User: How does a binder cover a site that combines greasy helix surfaces, a strand edge with backbone groups to satisfy, and scattered charges? My target is methyltransferase-like protein 13 from Trichinella, possibly one domain of it, and my design is a 63-residue minibinder.

Target: MYNSEFFEFDDHMYGEFRKFGSVLMKYLKRSDEISQIGCGSSCLADSLYDNGFKNIVSIDIVRSVIRKQIYRNRKRRPELTFSRGDATKLEYADQSFSAVLDKGTIDAIMSWKTEKCLDTANAMFAEVDRVLKTNGRYIILSLWPLCAAQIVHSVKLKQP

Starting binder: LDVTMELKKLSQILDFMEYAGREYKKVLGDDIKNYLFIFVAEKVKDEDGETIYLAPVDPVNLN

The two are predicted to dock like this:
């Protein structure tokens, strides 16, 4: 269902910030050290910055989308950082962030509908847990709770 | 959903997403495709160790 082109149209699929932003911002503080994993071409960082959240570090595995993000934000939002990175192998120290944002990244991983997607998702969760501070928040914006569940059901996953 | 959940690992959030999706489908039917779902997991440390709490968040209508 979804591929790299899906990520490039992220804002189109996940709605505009004016629709979800007030809800999202209830769970963030302006002092938060925020990591956005899998930023794609999304304007989420731009919108949060314009609402006073200036400490945002964004990554995506696709270099071309990172170059687009850097160019778009270079003058108006210079505190934003964007770098190419792999969410399953984050290049940040333990407990670096008070918030981690995932808009569509777990959805995209789970859209692979293979056993490998679960391994990838679990590797990402381990890195998110590692870089997240005590009392930090991991926030997922998703269109796919049923689709993700179907993958989990079809591949045995040990429950505690 | 108005349920606060306790998790031992972040990976358990996938099981919760399945549960939530089934429950929302019962209420929203085919309209579910017009909603954005937000899951908030908070790491909390107390004297017994770390627990991950899922905050209840109403889904957002994108229309």

Reply: Every structure and binding effect here is computed, not measured. The binder's second strand makes backbone hydrogen bonds along the target's strand from Asn135 to Ser142. Its first helix lies against target Ile106, Met110 and Phe125, and its third strand reaches target Phe20, Val23 and Tyr27. Each mutant is compared with the incumbent, the best design so far.

User: Binder Lys45, on the second strand, grazes target Thr134 and Asn135. Claim: Lys45Arg is predicted to bind better than the start. Agree or disagree?

Reply: Disagree; it's about equal. Arginine keeps the charge and the same marginal contact, so the start remains the incumbent.

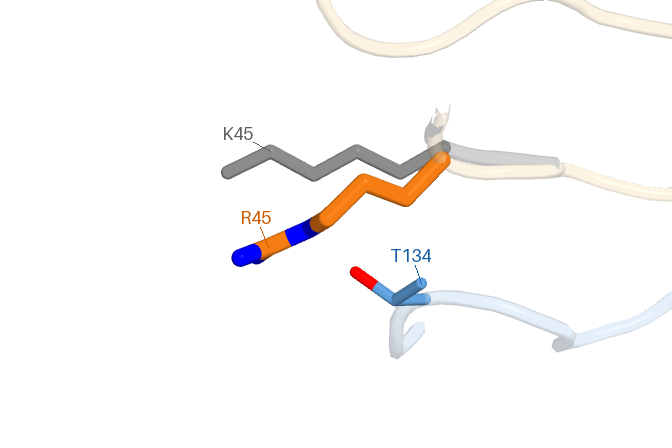
Lys45Arg near target Thr134, with the old side chain gray, the new one orange and the target blue. Only one of the repeated predictions is pictured each time, with dashes for its possible hydrogen bonds; only those that persist from model to model count as bonds in the text.

User: Binder Asp15, in the first helix, has no lasting target contact. Would ordering Asp15Glu give me a better predicted binder?

Reply: No, an equivalent one. The longer acid finds no steady partner either.

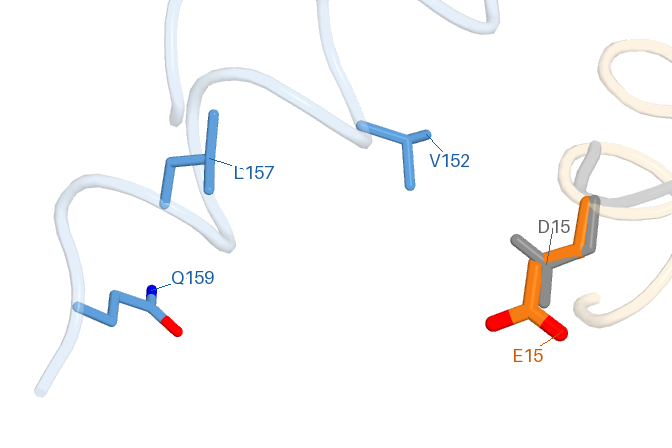
Asp15Glu with target Val152, Leu157 and Gln159.

User: In that helix, Leu10 rests against target Phe125, Val128, Asp129 and Tyr138. Is Leu10Thr bad news for binding?

Reply: Neither good nor bad, as modelled. The smaller threonine keeps only target Phe125 and Asp129. Among other shifts, binder Ile13 trades target Ile140 for Tyr138, which may compensate.

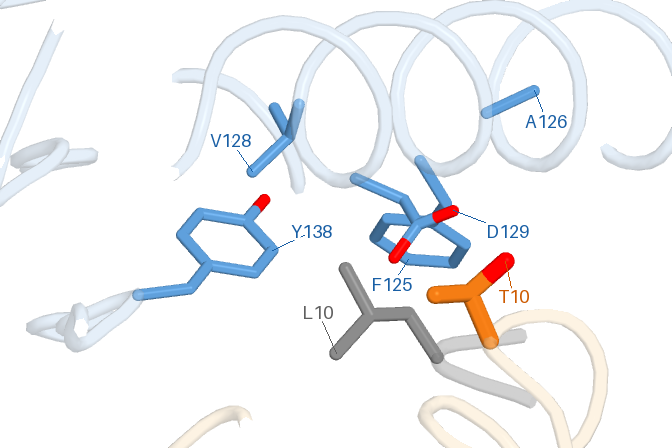
Leu10Thr with target Phe125, Val128, Asp129 and Tyr138.

User: Binder Phe37, on the second strand, pairs its backbone with target Ser142 and touches Pro145. Is Phe37Arg an upgrade or a downgrade?

Reply: Neither; a predicted sideways move. Arginine keeps the pairing and leaves target Pro145 for Leu143, hydrogen bonding to its backbone. One set of contacts seems to substitute for the other.

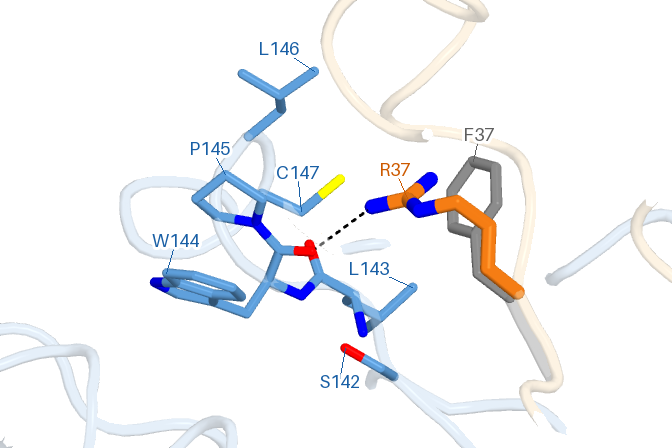
Phe37Arg with target Ser142, Leu143 and Pro145.

User: Binder Gln12, in the first helix, has no steady target partner. Indicate whether Gln12Lys raises, lowers or preserves binding.

Reply: It raises predicted binding, and this mutant becomes the incumbent. Lysine adds positive charge but has no steady partner either. Binder Ile38, Phe39 and Lys43 gain contact with target Leu24, Ser142 and Thr134, respectively, while binder Ile13 and Phe39 lose target Ile140. Binder Glu50 also no longer sits near the like charge of target Asp129. That separation occurs in the neutral Leu10Thr and Phe37Arg mutants too, so the contacts give no clear explanation.

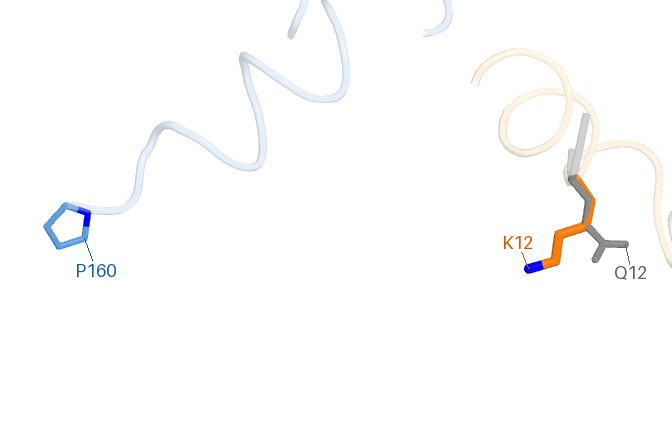
Gln12Lys with target Pro160.

User: Binder Leu7, on the first strand, makes no regular target contact. Claim: Leu7Ile is expected to bind better than the incumbent. Agree or disagree?

Reply: Disagree; it is predicted to bind worse. Isoleucine also stays off the target, but the contacts gained with Gln12Lys vanish and binder Glu50 again approaches target Asp129. Branching nearer the backbone may disturb the binder's own packing.

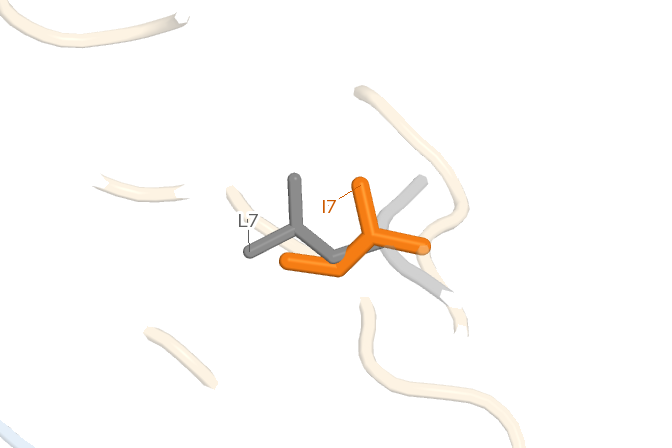
Leu7Ile, with no target residue close enough to draw.

User: Binder Leu62, in the terminal loop, touches target Gly15. Would ordering Leu62Phe give me a better binder than I have now?

Reply: No, an equivalent one by prediction. The ring keeps target Gly15 and adds Tyr14 and Leu143. Extra contact may count for little at a potentially mobile chain end.

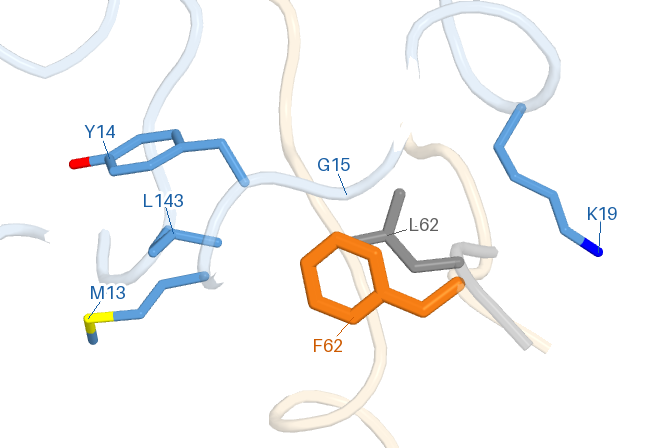
Leu62Phe with target Tyr14, Gly15 and Leu143.

User: Binder Glu42, on the second strand, lies against target Asn135 and forms a salt bridge with Arg137. Is Glu42Gln bad news?

Reply: Neither good nor bad for computed binding. Glutamine hydrogen bonds to target Arg137 and the backbone of Asn135, suggesting that the negative charge is dispensable.

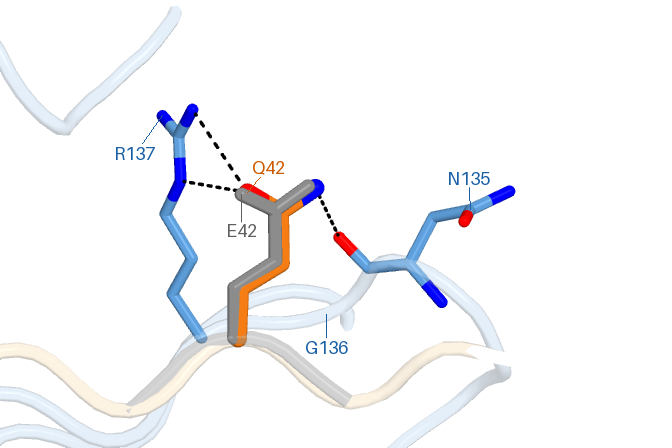
Glu42Gln with target Asn135, Gly136 and Arg137.

User: Binder Ile13, in the first helix, leans on target Phe125. Is Ile13Trp an upgrade or a downgrade?

Reply: A large predicted downgrade. Tryptophan touches target Phe125 and Ile140, but binder Met17 loses target Ile140 and binder Tyr53 stops resting against target Asp129. The bulky indole probably crowds the interface and displaces its neighbors.

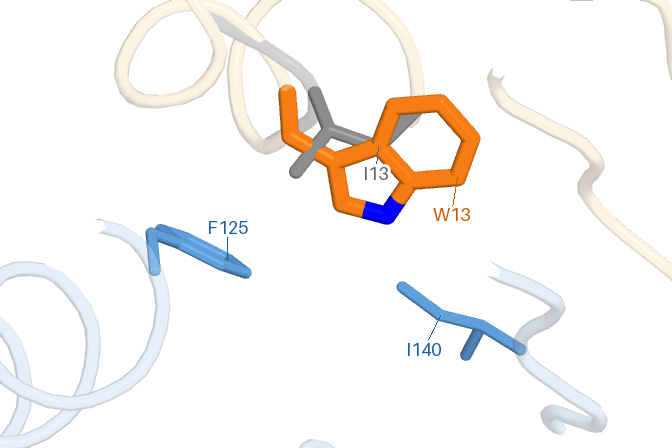
Ile13Trp with target Phe125 and Ile140.

User: Next door, binder Leu14 nestles among target Ile106, Met110 and Phe125. Indicate whether Leu14Phe raises, lowers or preserves binding.

Reply: It lowers modelled binding. Phenylalanine reaches the same residues, but elsewhere binder Tyr53 loses its hydrogen bond to target Asp129, and binder Glu50 moves near that acid. The rigid ring may fit this hydrophobic patch only by shifting the binder.

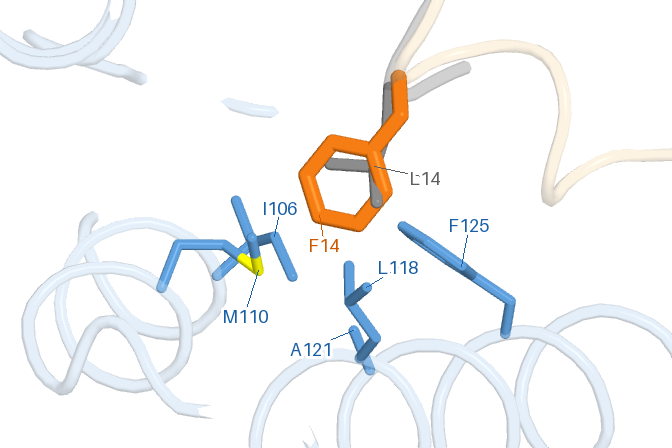
Leu14Phe with target Ile106, Met110 and Phe125.

User: Binder Ala41, on the second strand, shares a backbone hydrogen bond with target Tyr138. Claim: Ala41Trp beats the incumbent in predicted binding. Agree or disagree?

Reply: Disagree; it is predicted to bind far worse. The backbone bond survives, tryptophan presses against target Tyr138, and binder Ile13 gains target Tyr138 and Ile140. Added contacts don't explain a loss; a plausible cause is strain from forcing a large ring into space suited to a methyl group.

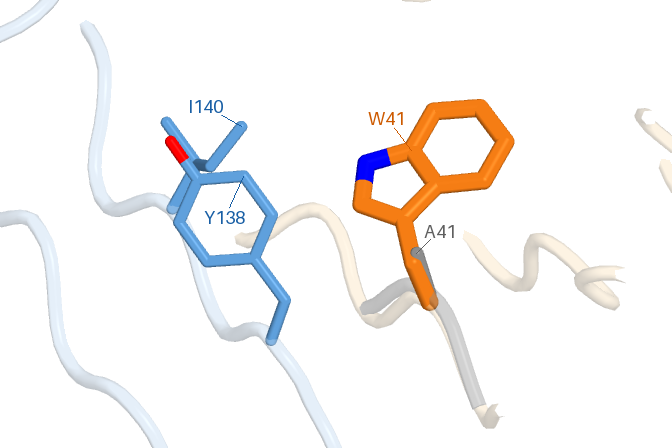
Ala41Trp with target Tyr138 and Ile140.

User: On the same strand, binder Leu36 contacts target Tyr14, Phe20, Leu141 and Ser142. Would ordering Leu36Phe give me a better binder?

Reply: No, the prediction is for an equivalent one. Phenylalanine keeps target Phe20 and Leu141, exchanging Tyr14 and Ser142 for Leu143. This patch apparently has room for either hydrophobic shape.

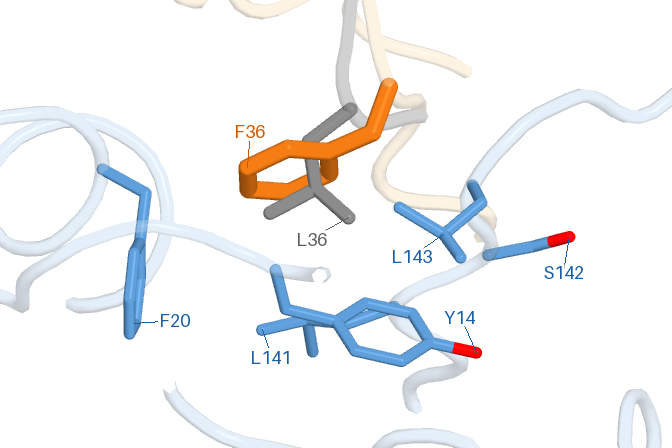
Leu36Phe with target Tyr14, Phe20, Leu141 and Leu143.

User: Back at binder Leu14, against target Ile106, Met110 and Phe125, is Leu14Met bad news?

Reply: Neither good nor bad for predicted binding. Methionine keeps those partners. Its flexible, nonpolar chain probably adapts to the space leucine fills, where phenylalanine's ring fits less easily.

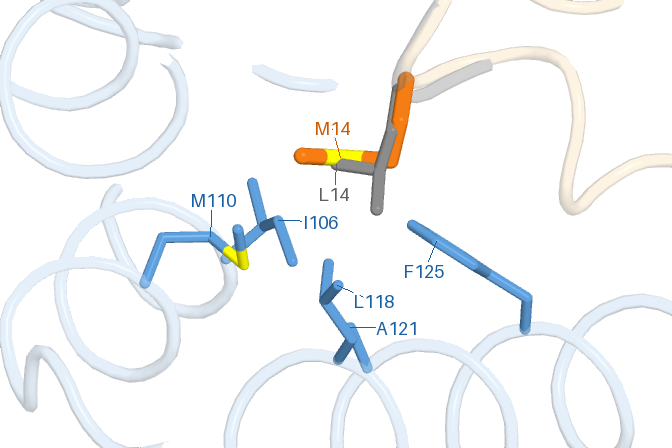
Leu14Met with target Ile106, Met110 and Phe125.

User: Glu42Gly removes the binder side chain that touches target Asn135 and pairs with Arg137. Upgrade or downgrade?

Reply: Neither; computed binding moves sideways. Glycine only brushes target Gly136 and Arg137. Together with the glutamine mutant, this suggests that the salt bridge adds little, perhaps because water competes for both charges.

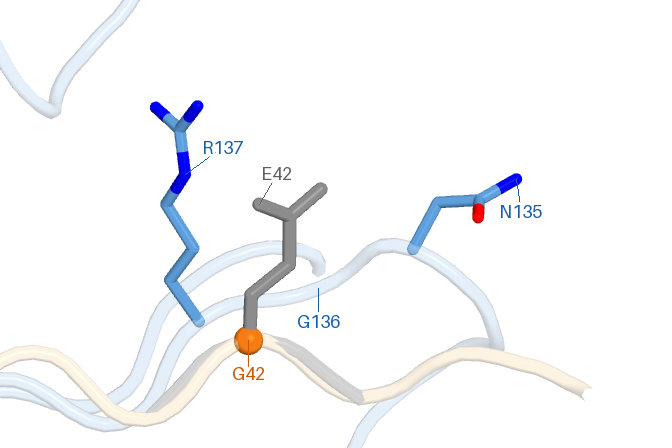
Glu42Gly with target Asn135, Gly136 and Arg137.

User: Binder Pro56, on the third strand, has no sustained target contact. Indicate whether Pro56Val raises, lowers or preserves binding.

Reply: It raises predicted binding, so Val56 joins Lys12 in the incumbent. Valine only skims target Tyr27, which hardly explains the gain. It does favor strand geometry and restores the backbone NH that proline lacks, so it may steady the binder's sheet.

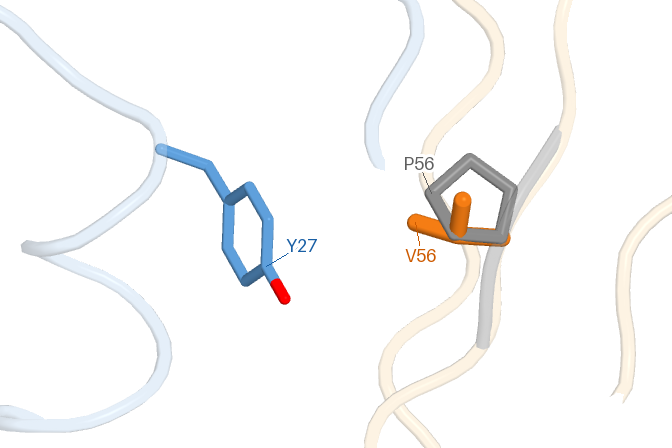
Pro56Val with target Tyr27.

User: Binder Phe37 still pairs with target Ser142 and touches Pro145. Claim: Phe37Ile is a better predicted binder than the incumbent. Agree or disagree?

Reply: Disagree; it's about equal. Isoleucine keeps the backbone bond and meets target Trp144 instead of Pro145. Since arginine is also tolerated, the backbone probably matters more here than the side chain.

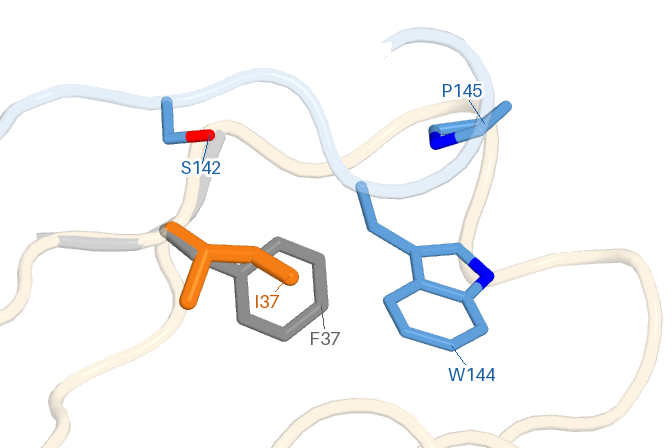
Phe37Ile with target Ser142, Trp144 and Pro145.

User: Binder Val60, on the third strand, sits against target Phe20 and Val23. Would ordering Val60Ile give me a better binder?

Reply: No, an equivalent one is expected. Isoleucine has the same partners, while binder Ile38 gains target Leu141 and binder Val56 settles against target Tyr27. The extra carbon seems to fit without adding much.

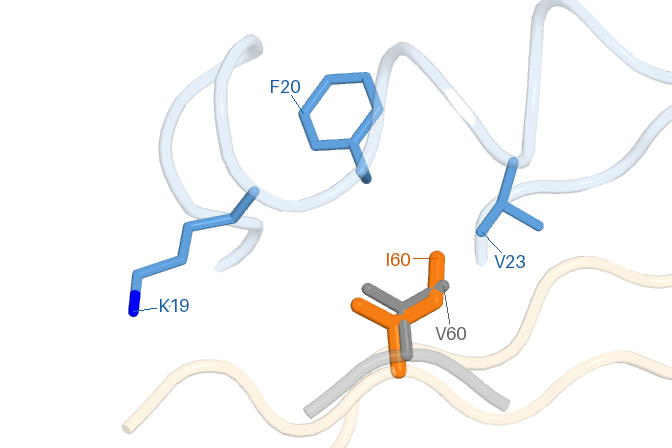
Val60Ile with target Lys19, Phe20 and Val23.

User: Binder Met17, in the first helix, touches target Ile140. Is Met17Arg bad news?

Reply: Neither good nor bad in the prediction. Arginine gives up that contact for a salt bridge with target Asp107 and a hydrogen bond to target Ser142. These may just repay the lost packing and the cost of taking a charge out of water.

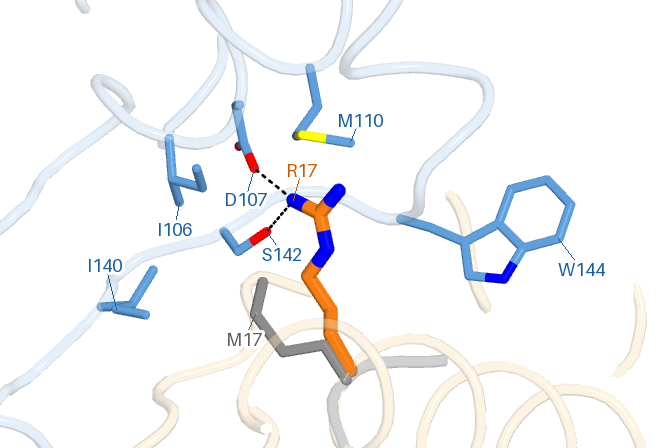
Met17Arg with target Asp107, Ile140 and Ser142.

User: Binder Val56 is only just within reach of target Tyr27. Is Val56His an upgrade or a downgrade?

Reply: Neither; another predicted sideways move, so valine stays. Histidine lies against target Tyr27 and hydrogen bonds to it, while binder Val40 loses target Ile139 and binder Glu42 loses its salt bridge. That such different residues fare alike suggests that the earlier gain comes from removing proline.

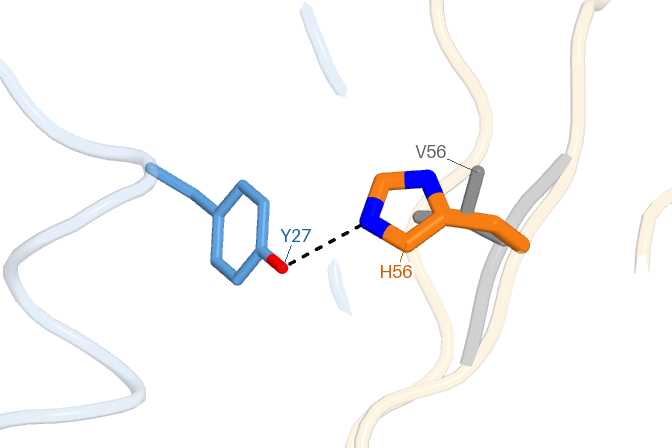
Val56His with target Tyr27.

User: Which design comes out best overall?

Reply: The one carrying Gln12Lys and Pro56Val. It is predicted to bind far better than the start, with a confidently modelled interface, although neither new side chain makes substantial target contact.

Final binder: LDVTMELKKLSKILDFMEYAGREYKKVLGDDIKNYLFIFVAEKVKDEDGETIYLAVVDPVNLN

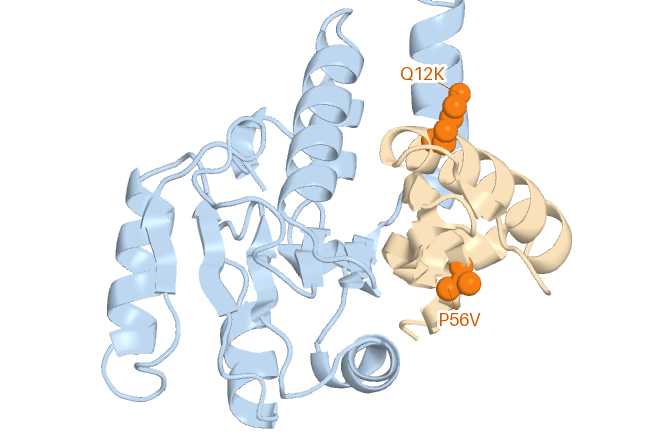
The final complex, with the target pale blue, the binder pale orange and the Gln12Lys and Pro56Val side chains as orange spheres.

User: What does this target want from a binder?

Reply: The predictions favor a strand paired along the target's own, through the backbones of binder Phe37, Phe39, Ala41 and Lys43. Hydrophobic side chains flank it: binder Leu10, Ile13 and Leu14 gather around target Phe125, while binder Leu36, Ile38, Val40 and Val60 cover the face bearing target Phe20, Val23 and Tyr27. Binder Lys43 and Tyr53 make polar bonds to target Asp129, and binder Asp58 to target Lys26 and Tyr27, though no replacement tests these.

In the binder, the predictions favor lysine at 12, valine or histidine over proline at 56, leucine or methionine at 14, and the compact Ile13 and Ala41. Positions 10, 17, 36, 37, 42, 60 and 62 accept the alternatives tried, with no clear gain from new contacts. The replacements to avoid are isoleucine at 7, phenylalanine at 14 and, above all, tryptophan at 13 or 41, where space appears tight.